Designing a minibinder for bacterial 7-cyano-7-deazaguanine synthase

The target, 7-cyano-7-deazaguanine synthase: MQKSSYEKKVLLYSGGMDSWLIDKIWKPDVKLYVDMGTKYSQEEIKRLPADVVVEKLDLSKWEREDKIIPLRNMYLIGIATNYGNEICLGATAGDRVLDKSPVFADIYEQLLNYLYQKQHWTEERKIKINLDFKRYTKAELVRAFIAQGGDMDEAFSSSFSCYTPEHGKECWSCKPCFRKFIAFALNGYPFTEDIIDRNVSYIRKEIFPLIESGTYGRKQEEDEIMQVLSFYK

The starting binder: MSADEVVVLRKLKELAKSNPELAKELIKVFKEKGMSAKGVAKEFERILDSMPKSEKKNRRKLKQIIYYLQSFDKEDLKRVIKYIS

All structures and effects on binding described here come from computer prediction, and none from laboratory measurement.

With the starting binder as the reference, what does Arg10His/Tyr67Phe/Tyr68Phe do across its helices 1 and 4?

Prediction: The modelled interface deteriorates sharply. The binder loses Arg10's salt bridge to target Asp153, and Phe68, lacking a hydroxyl, cannot repeat Tyr68's hydrogen bonds to the backbone of target Leu186, Asn187 and Gly188. Phe67 keeps its neighbors, but binder Lys56 and Lys63 also lose polar links. These polar losses are the likely cost.

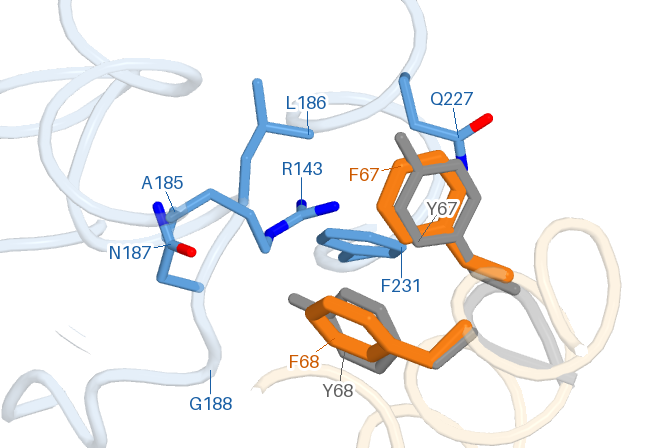
Tyr68Phe and Tyr67Phe near target Leu186, Asn187 and Phe231, with old side chains gray, new ones orange and target residues blue. Dashes in these pictures mark polar contacts in a single prediction; only those that persist from model to model count as bonds in the text.

How does Lys57Gly/Gln64Asp/Tyr67Gly, all in helix 4, compare?

Prediction: It is computed to be strongly unfavorable, with no reliable placement on the target. In the reference, Lys57 touches target Glu193, while Gln64 and Tyr67 lean against target Phe231. Glycines remove side-chain surface and tend to loosen helices, and aspartate brings charge beside an aromatic ring; any of these could contribute.

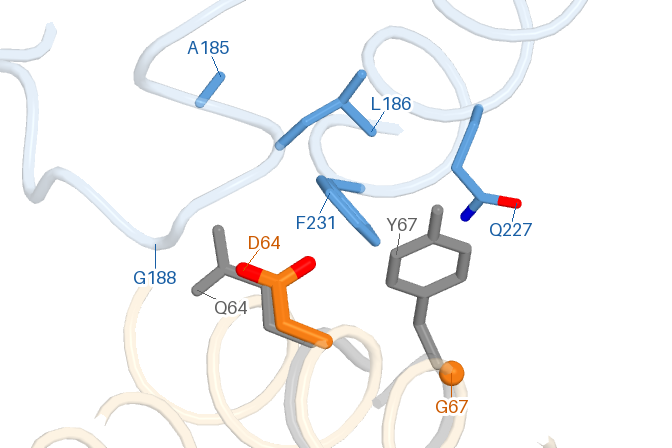
Tyr67Gly and Gln64Asp overlaid on the reference pose, near target Leu186 and Phe231.

What about Val7Gln alone, in helix 1?

Prediction: The edit is predicted to be helpful, and the variant becomes the reference. Valine only rests against target Asn187, whereas the longer glutamine hydrogen-bonds to its backbone. Binder Tyr68 gives up its own bond to that backbone, so the gain may reflect a better fit rather than extra hydrogen bonding.

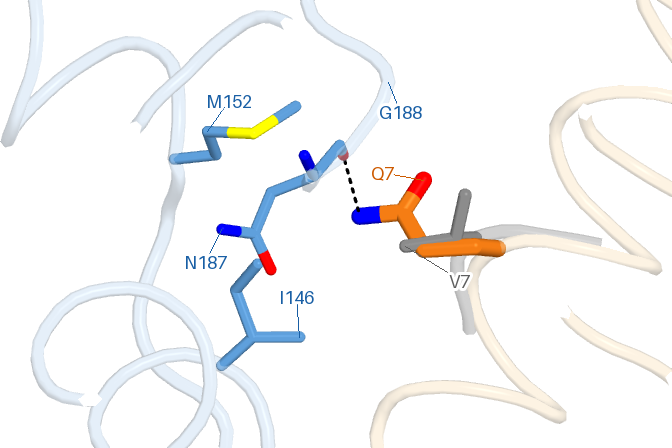
Val7Gln beside target Asn187 and Gly188.

One turn along the same helix, what follows from Lys11Leu?

Prediction: The edit is computed to be very unfavorable. Lys11 lies against target Gly188 and hydrogen-bonds to its backbone, while leucine makes no lasting contact. Binder Arg10 picks up a bond to Gly188, evidently without compensating. This spot seems to need lysine's reach and polar tip.

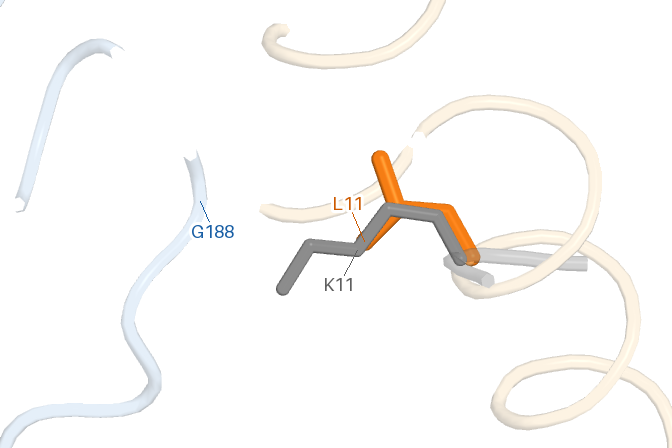
Lys11Leu beside target Gly188.

How does Val6Ile/Gln7Ile/Lys56Arg fare, across helices 1 and 4?

Prediction: The modelled interface improves, making this the reference. Ile6 still touches target Ile146, Arg56 retains the salt bridge to target Glu193, and Ile7 trades the hydrogen bond for packing against target Asn187. Isoleucines may fill the space more snugly, but the contacts do not reveal which edit helps.

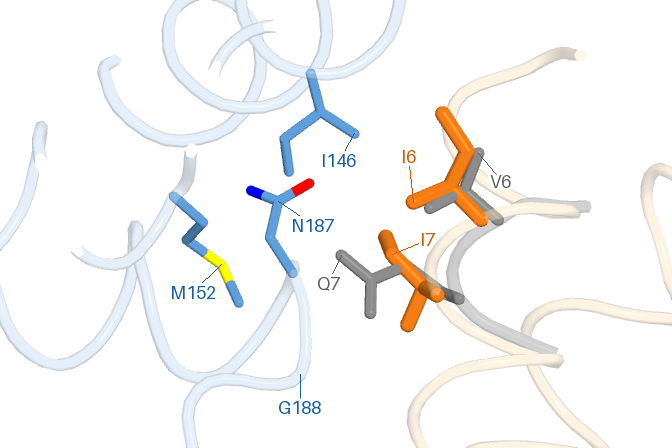
Gln7Ile and Val6Ile near target Ile146 and Asn187.

What happens with Met1Leu/Arg60Asn/Lys63Leu, at the binder's N-terminus and in helix 4?

Prediction: The variant is predicted to be very harmful, and its position on the target is uncertain. Met1 only grazes target Ala147 in the reference. Arg60, however, pairs with target Glu193 and lies against Tyr232, and Lys63 hydrogen-bonds to the backbone of target Lys233. Asparagine may be too short, and leucine's side chain cannot donate that bond.

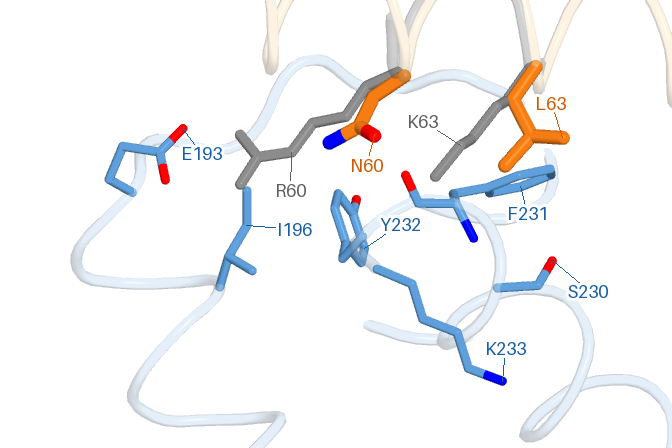
Arg60Asn and Lys63Leu overlaid on the reference pose, near target Glu193, Tyr232 and Lys233.

And Arg60Ile/Lys63Arg/Gln64Met, in that same stretch of helix 4?

Prediction: Predicted affinity rises, and all three edits enter the reference. Ile60 gives up the Glu193 salt bridge but stays against target Tyr232. Arg63 hydrogen-bonds to the backbone of target Phe231 as well as Lys233, and Met64 spreads from Phe231 to target Gly188 and Tyr232. Binder Arg56 also gains a bond to the Tyr232 backbone. Together they plausibly give the aromatic rings nonpolar cover while satisfying the nearby backbone.

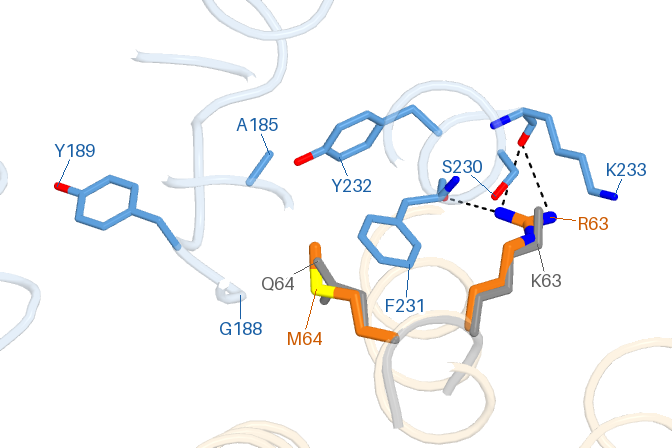
Lys63Arg and Gln64Met near target Gly188, Phe231, Tyr232 and Lys233.

Back in helix 1, what does Asp4Asn/Arg10Met/Glu14Met bring?

Prediction: The modelled interface deteriorates. Asp4 and Arg10 lose their salt bridges to target Arg143 and Asp153 respectively, and binder Tyr68 loses its bond to Gly188. Met10 settles against target Met152 and Met14 against Pro190, but this nonpolar contact apparently cannot repay the lost charge pairing.

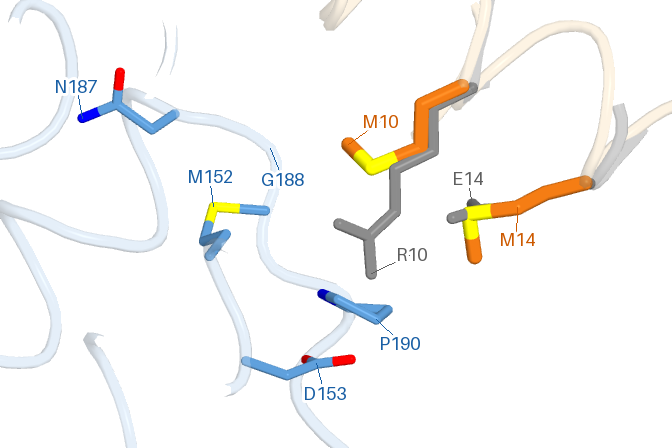
Arg10Met and Glu14Met near target Met152, Asp153 and Pro190.

Where does Ala3Phe/Ile7Asn/Met64Asn, spanning both helices, lead?

Prediction: It is computed to be highly unfavorable, and no trustworthy complex emerges. Ala3 nestles against target Arg143, Ile146 and Ala147, where phenylalanine may be too bulky. The short, polar asparagines probably also sacrifice Ile7's fit against target Asn187 and Met64's cover of Phe231 and Tyr232.

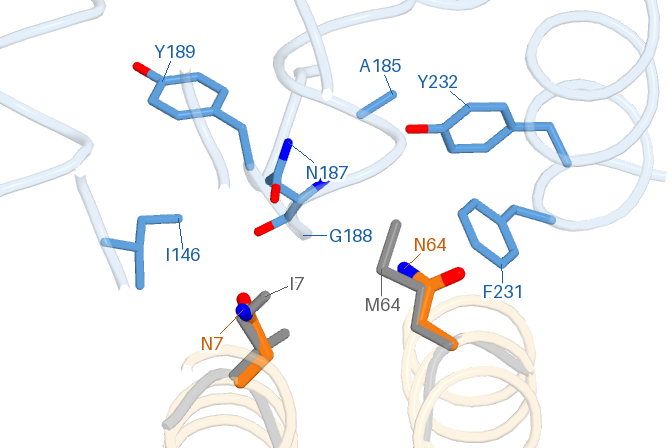
Met64Asn and Ile7Asn overlaid on the reference pose, near target Asn187, Phe231 and Tyr232.

What is the effect of Arg10Lys/Lys11Leu/Arg56Lys, again on both helices?

Prediction: Predicted affinity falls. The new lysines preserve the salt bridges to target Asp153 and Glu193. Yet Lys56 lacks arginine's bond to the target Tyr232 backbone, and Leu11 only brushes Gly188, with no hydrogen bond. Those backbone links seem to matter alongside charge.

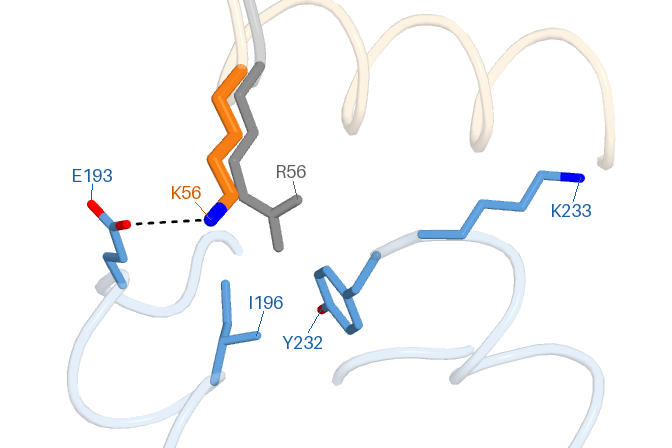
Arg56Lys near target Glu193 and Tyr232.

How does the binder take Lys11Asn in helix 1 together with Ile60Phe/Met64Phe in helix 4?

Prediction: The modelled interface deteriorates severely, leaving the binding geometry in doubt. Asparagine may not reach target Gly188 as Lys11 does. Rigid rings could also crowd target Phe231 and Tyr232, where Ile60 and the flexible Met64 fit in the reference.

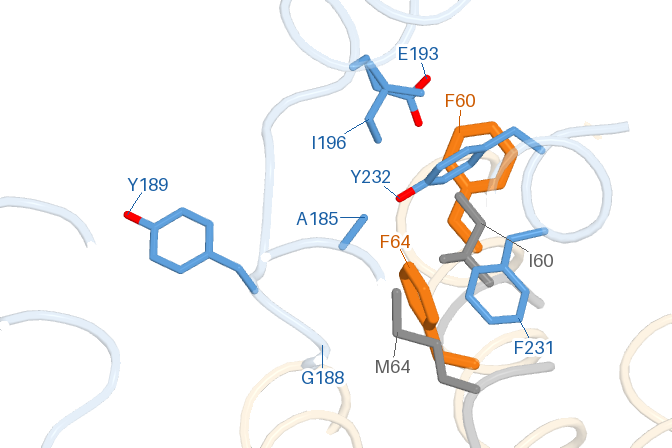
Met64Phe and Ile60Phe near target Phe231 and Tyr232.

What does Glu14Ile do by itself in helix 1?

Prediction: This edit is predicted to be very harmful. Glu14 hardly reaches target Pro190, and isoleucine finds no stable partner. Binder Arg56 moves against target Glu193, but Arg10 loses its salt bridge to Asp153. Glu14 may help orient Arg10 from a helical turn away, an indirect role that is only inferred.

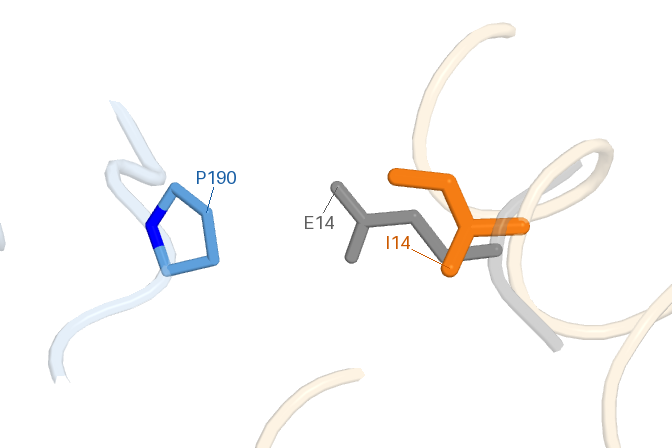
Glu14Ile beside target Pro190.

What comes of Lys11Arg/Arg63Glu/Met64Leu, across the two helices?

Prediction: The set is computed to be strongly unfavorable, with no dependable docking. Glutamate cannot donate the hydrogen bonds that Arg63 makes to the backbone of target Phe231 and Lys233, so it is a natural suspect. The milder edits around target Gly188, at binder positions 11 and 64, cannot be judged separately.

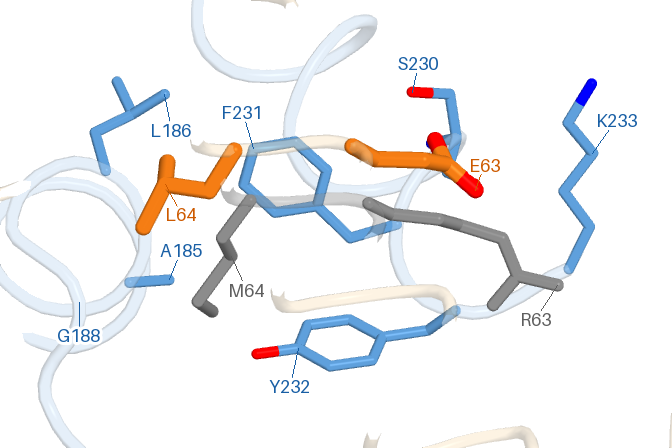
Met64Leu and Arg63Glu near target Gly188, Phe231 and Lys233.

How about Ile7Arg in helix 1 with Ile60Gln/Arg63His in helix 4?

Prediction: Predicted affinity drops steeply, and the variant cannot be placed with any certainty. Polar side chains replace the isoleucines that meet target Asn187 and Tyr232, and histidine is probably too short to reproduce Arg63's backbone bonds. Their separate costs are unknown.

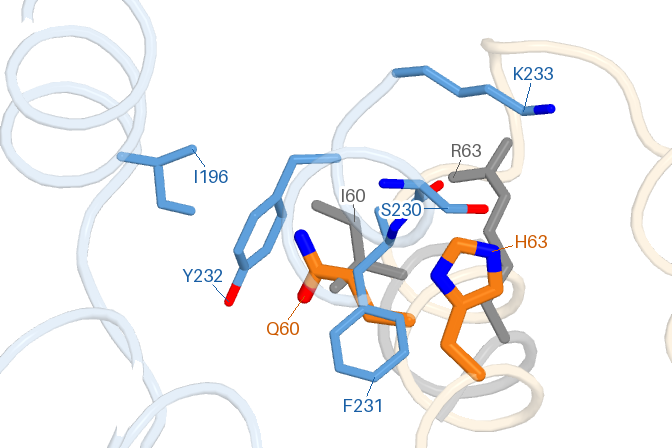
Arg63His and Ile60Gln overlaid on the reference pose, near target Phe231, Tyr232 and Lys233.

What results from Ile7Val/Glu14Leu in helix 1 plus Tyr68Phe in helix 4?

Prediction: The modelled interface deteriorates greatly. Val7 still touches target Asn187, but Phe68 forfeits the hydrogen bonds to the backbone of target Leu186 and Gly188. Leu14 holds no contact, and binder Arg10 again parts from Asp153. Both polar losses echo earlier variants edited at positions 68 and 14.

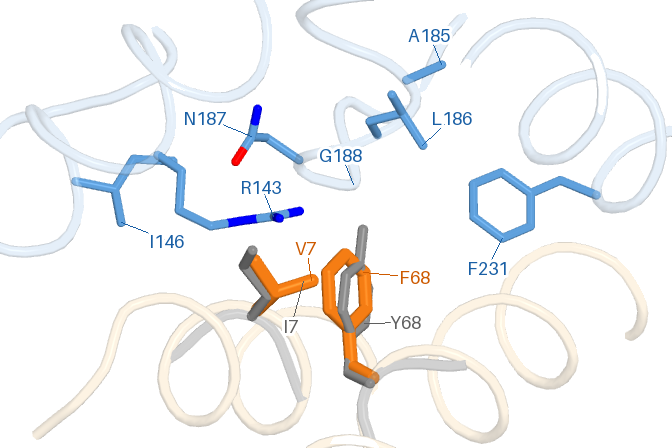
Tyr68Phe and Ile7Val near target Leu186, Asn187 and Gly188.

What if Ala3Gln in helix 1 joins Ile60Arg/Arg63Lys, the starting residues at those helix 4 positions?

Prediction: The combination is predicted to be very harmful. Gln3 adds hydrogen bonds to target Asn187 and the Arg143 backbone, and Arg60 regains target Glu193. However, Lys63 misses the Phe231 backbone, and the binder's Arg10, Arg56 and Met64 lose their links to target Asp153, Tyr232 and Gly188 respectively. The new bonds may come at the price of the overall fit.

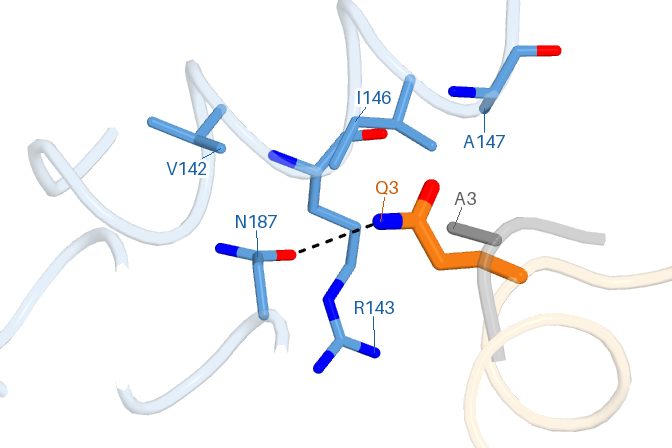
Ala3Gln near target Arg143, Ile146 and Asn187.

Within helix 1, how does Ala3Tyr/Asp4Gln/Glu14Trp turn out?

Prediction: Predicted affinity falls a long way. Tyr3 hydrogen-bonds to target Asn187, but Gln4 loses the salt bridge to Arg143 and Trp14 finds no lasting partner. Binder Ile6, Ile7 and Arg10 all lose their target contacts, suggesting that added bulk pushes the helix away.

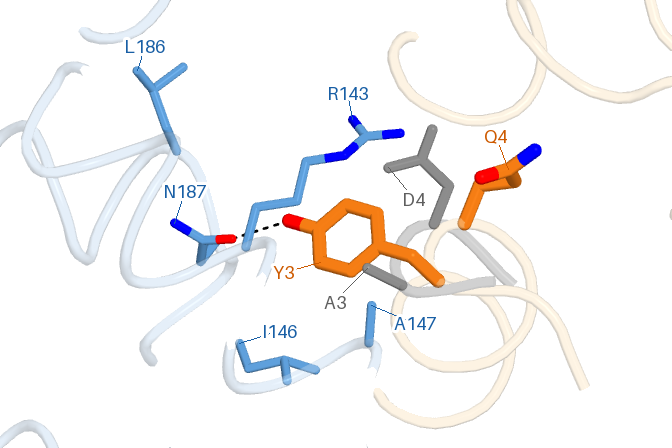
Ala3Tyr and Asp4Gln near target Arg143, Ile146 and Asn187.

What does Tyr67Phe do on its own in helix 4?

Prediction: The edit is predicted to be harmless, with no clear gain, so the reference keeps tyrosine. The ring still lies against target Gln227 and Phe231, though no longer Leu186. This hydroxyl appears dispensable, which suggests that the first variant's loss came from its other edits.

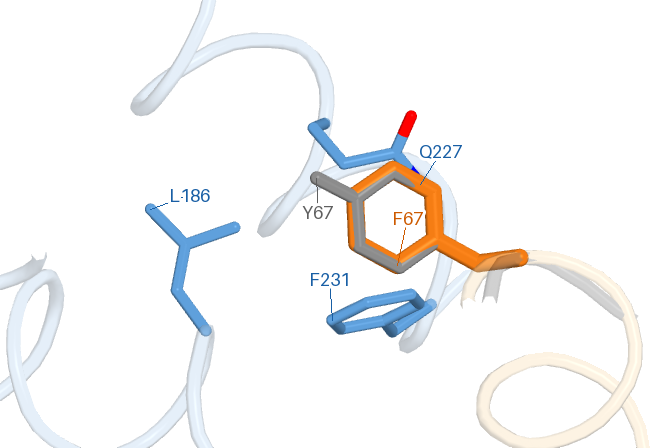
Tyr67Phe near target Leu186, Gln227 and Phe231.

The best design carries Val6Ile/Val7Ile/Lys56Arg/Arg60Ile/Lys63Arg/Gln64Met. It is computed to be far more favorable than the start, with a confidently modelled interface.

Its sequence: MSADEIIVLRKLKELAKSNPELAKELIKVFKEKGMSAKGVAKEFERILDSMPKSERKNRIKLRMIIYYLQSFDKEDLKRVIKYIS

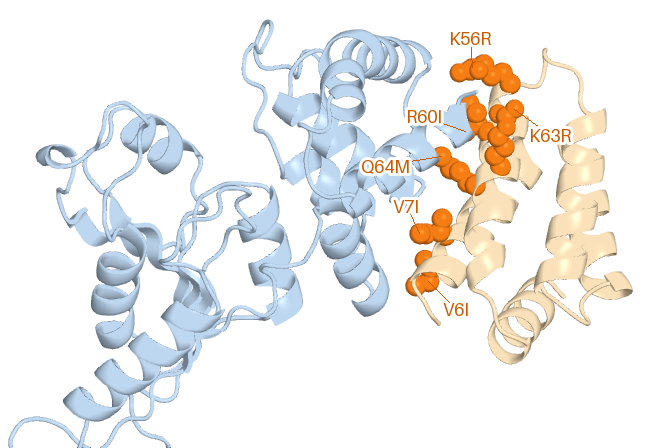
The final complex, with the target pale blue, the binder pale orange and side chains that differ from the start as orange spheres.

On binder helix 1, the predictions favor a small Ala3, isoleucines at 6 and 7 against target Ile146 and Asn187, and Asp4 and Arg10 to pair with target Arg143 and Asp153. They also favor keeping Lys11 for the target Gly188 backbone, and Glu14 despite its faint contact.

On helix 4, they favor nonpolar Ile60 and Met64 and an aromatic ring at 67 around target Phe231 and Tyr232. Arg56 serves target Glu193, Arg56 and Arg63 bond to the target's C-terminal backbone, and Tyr68's hydroxyl bonds to the backbone of Leu186 and Gly188.

The predictions argue against leucine at 11 and isoleucine at 14. With less certainty, since these edits come only in groups, they also discourage bulk at 3, neutralizing 4 or 10, short polar or aromatic residues at 60 and 64, an acid at 63, and removing the hydroxyl at 68.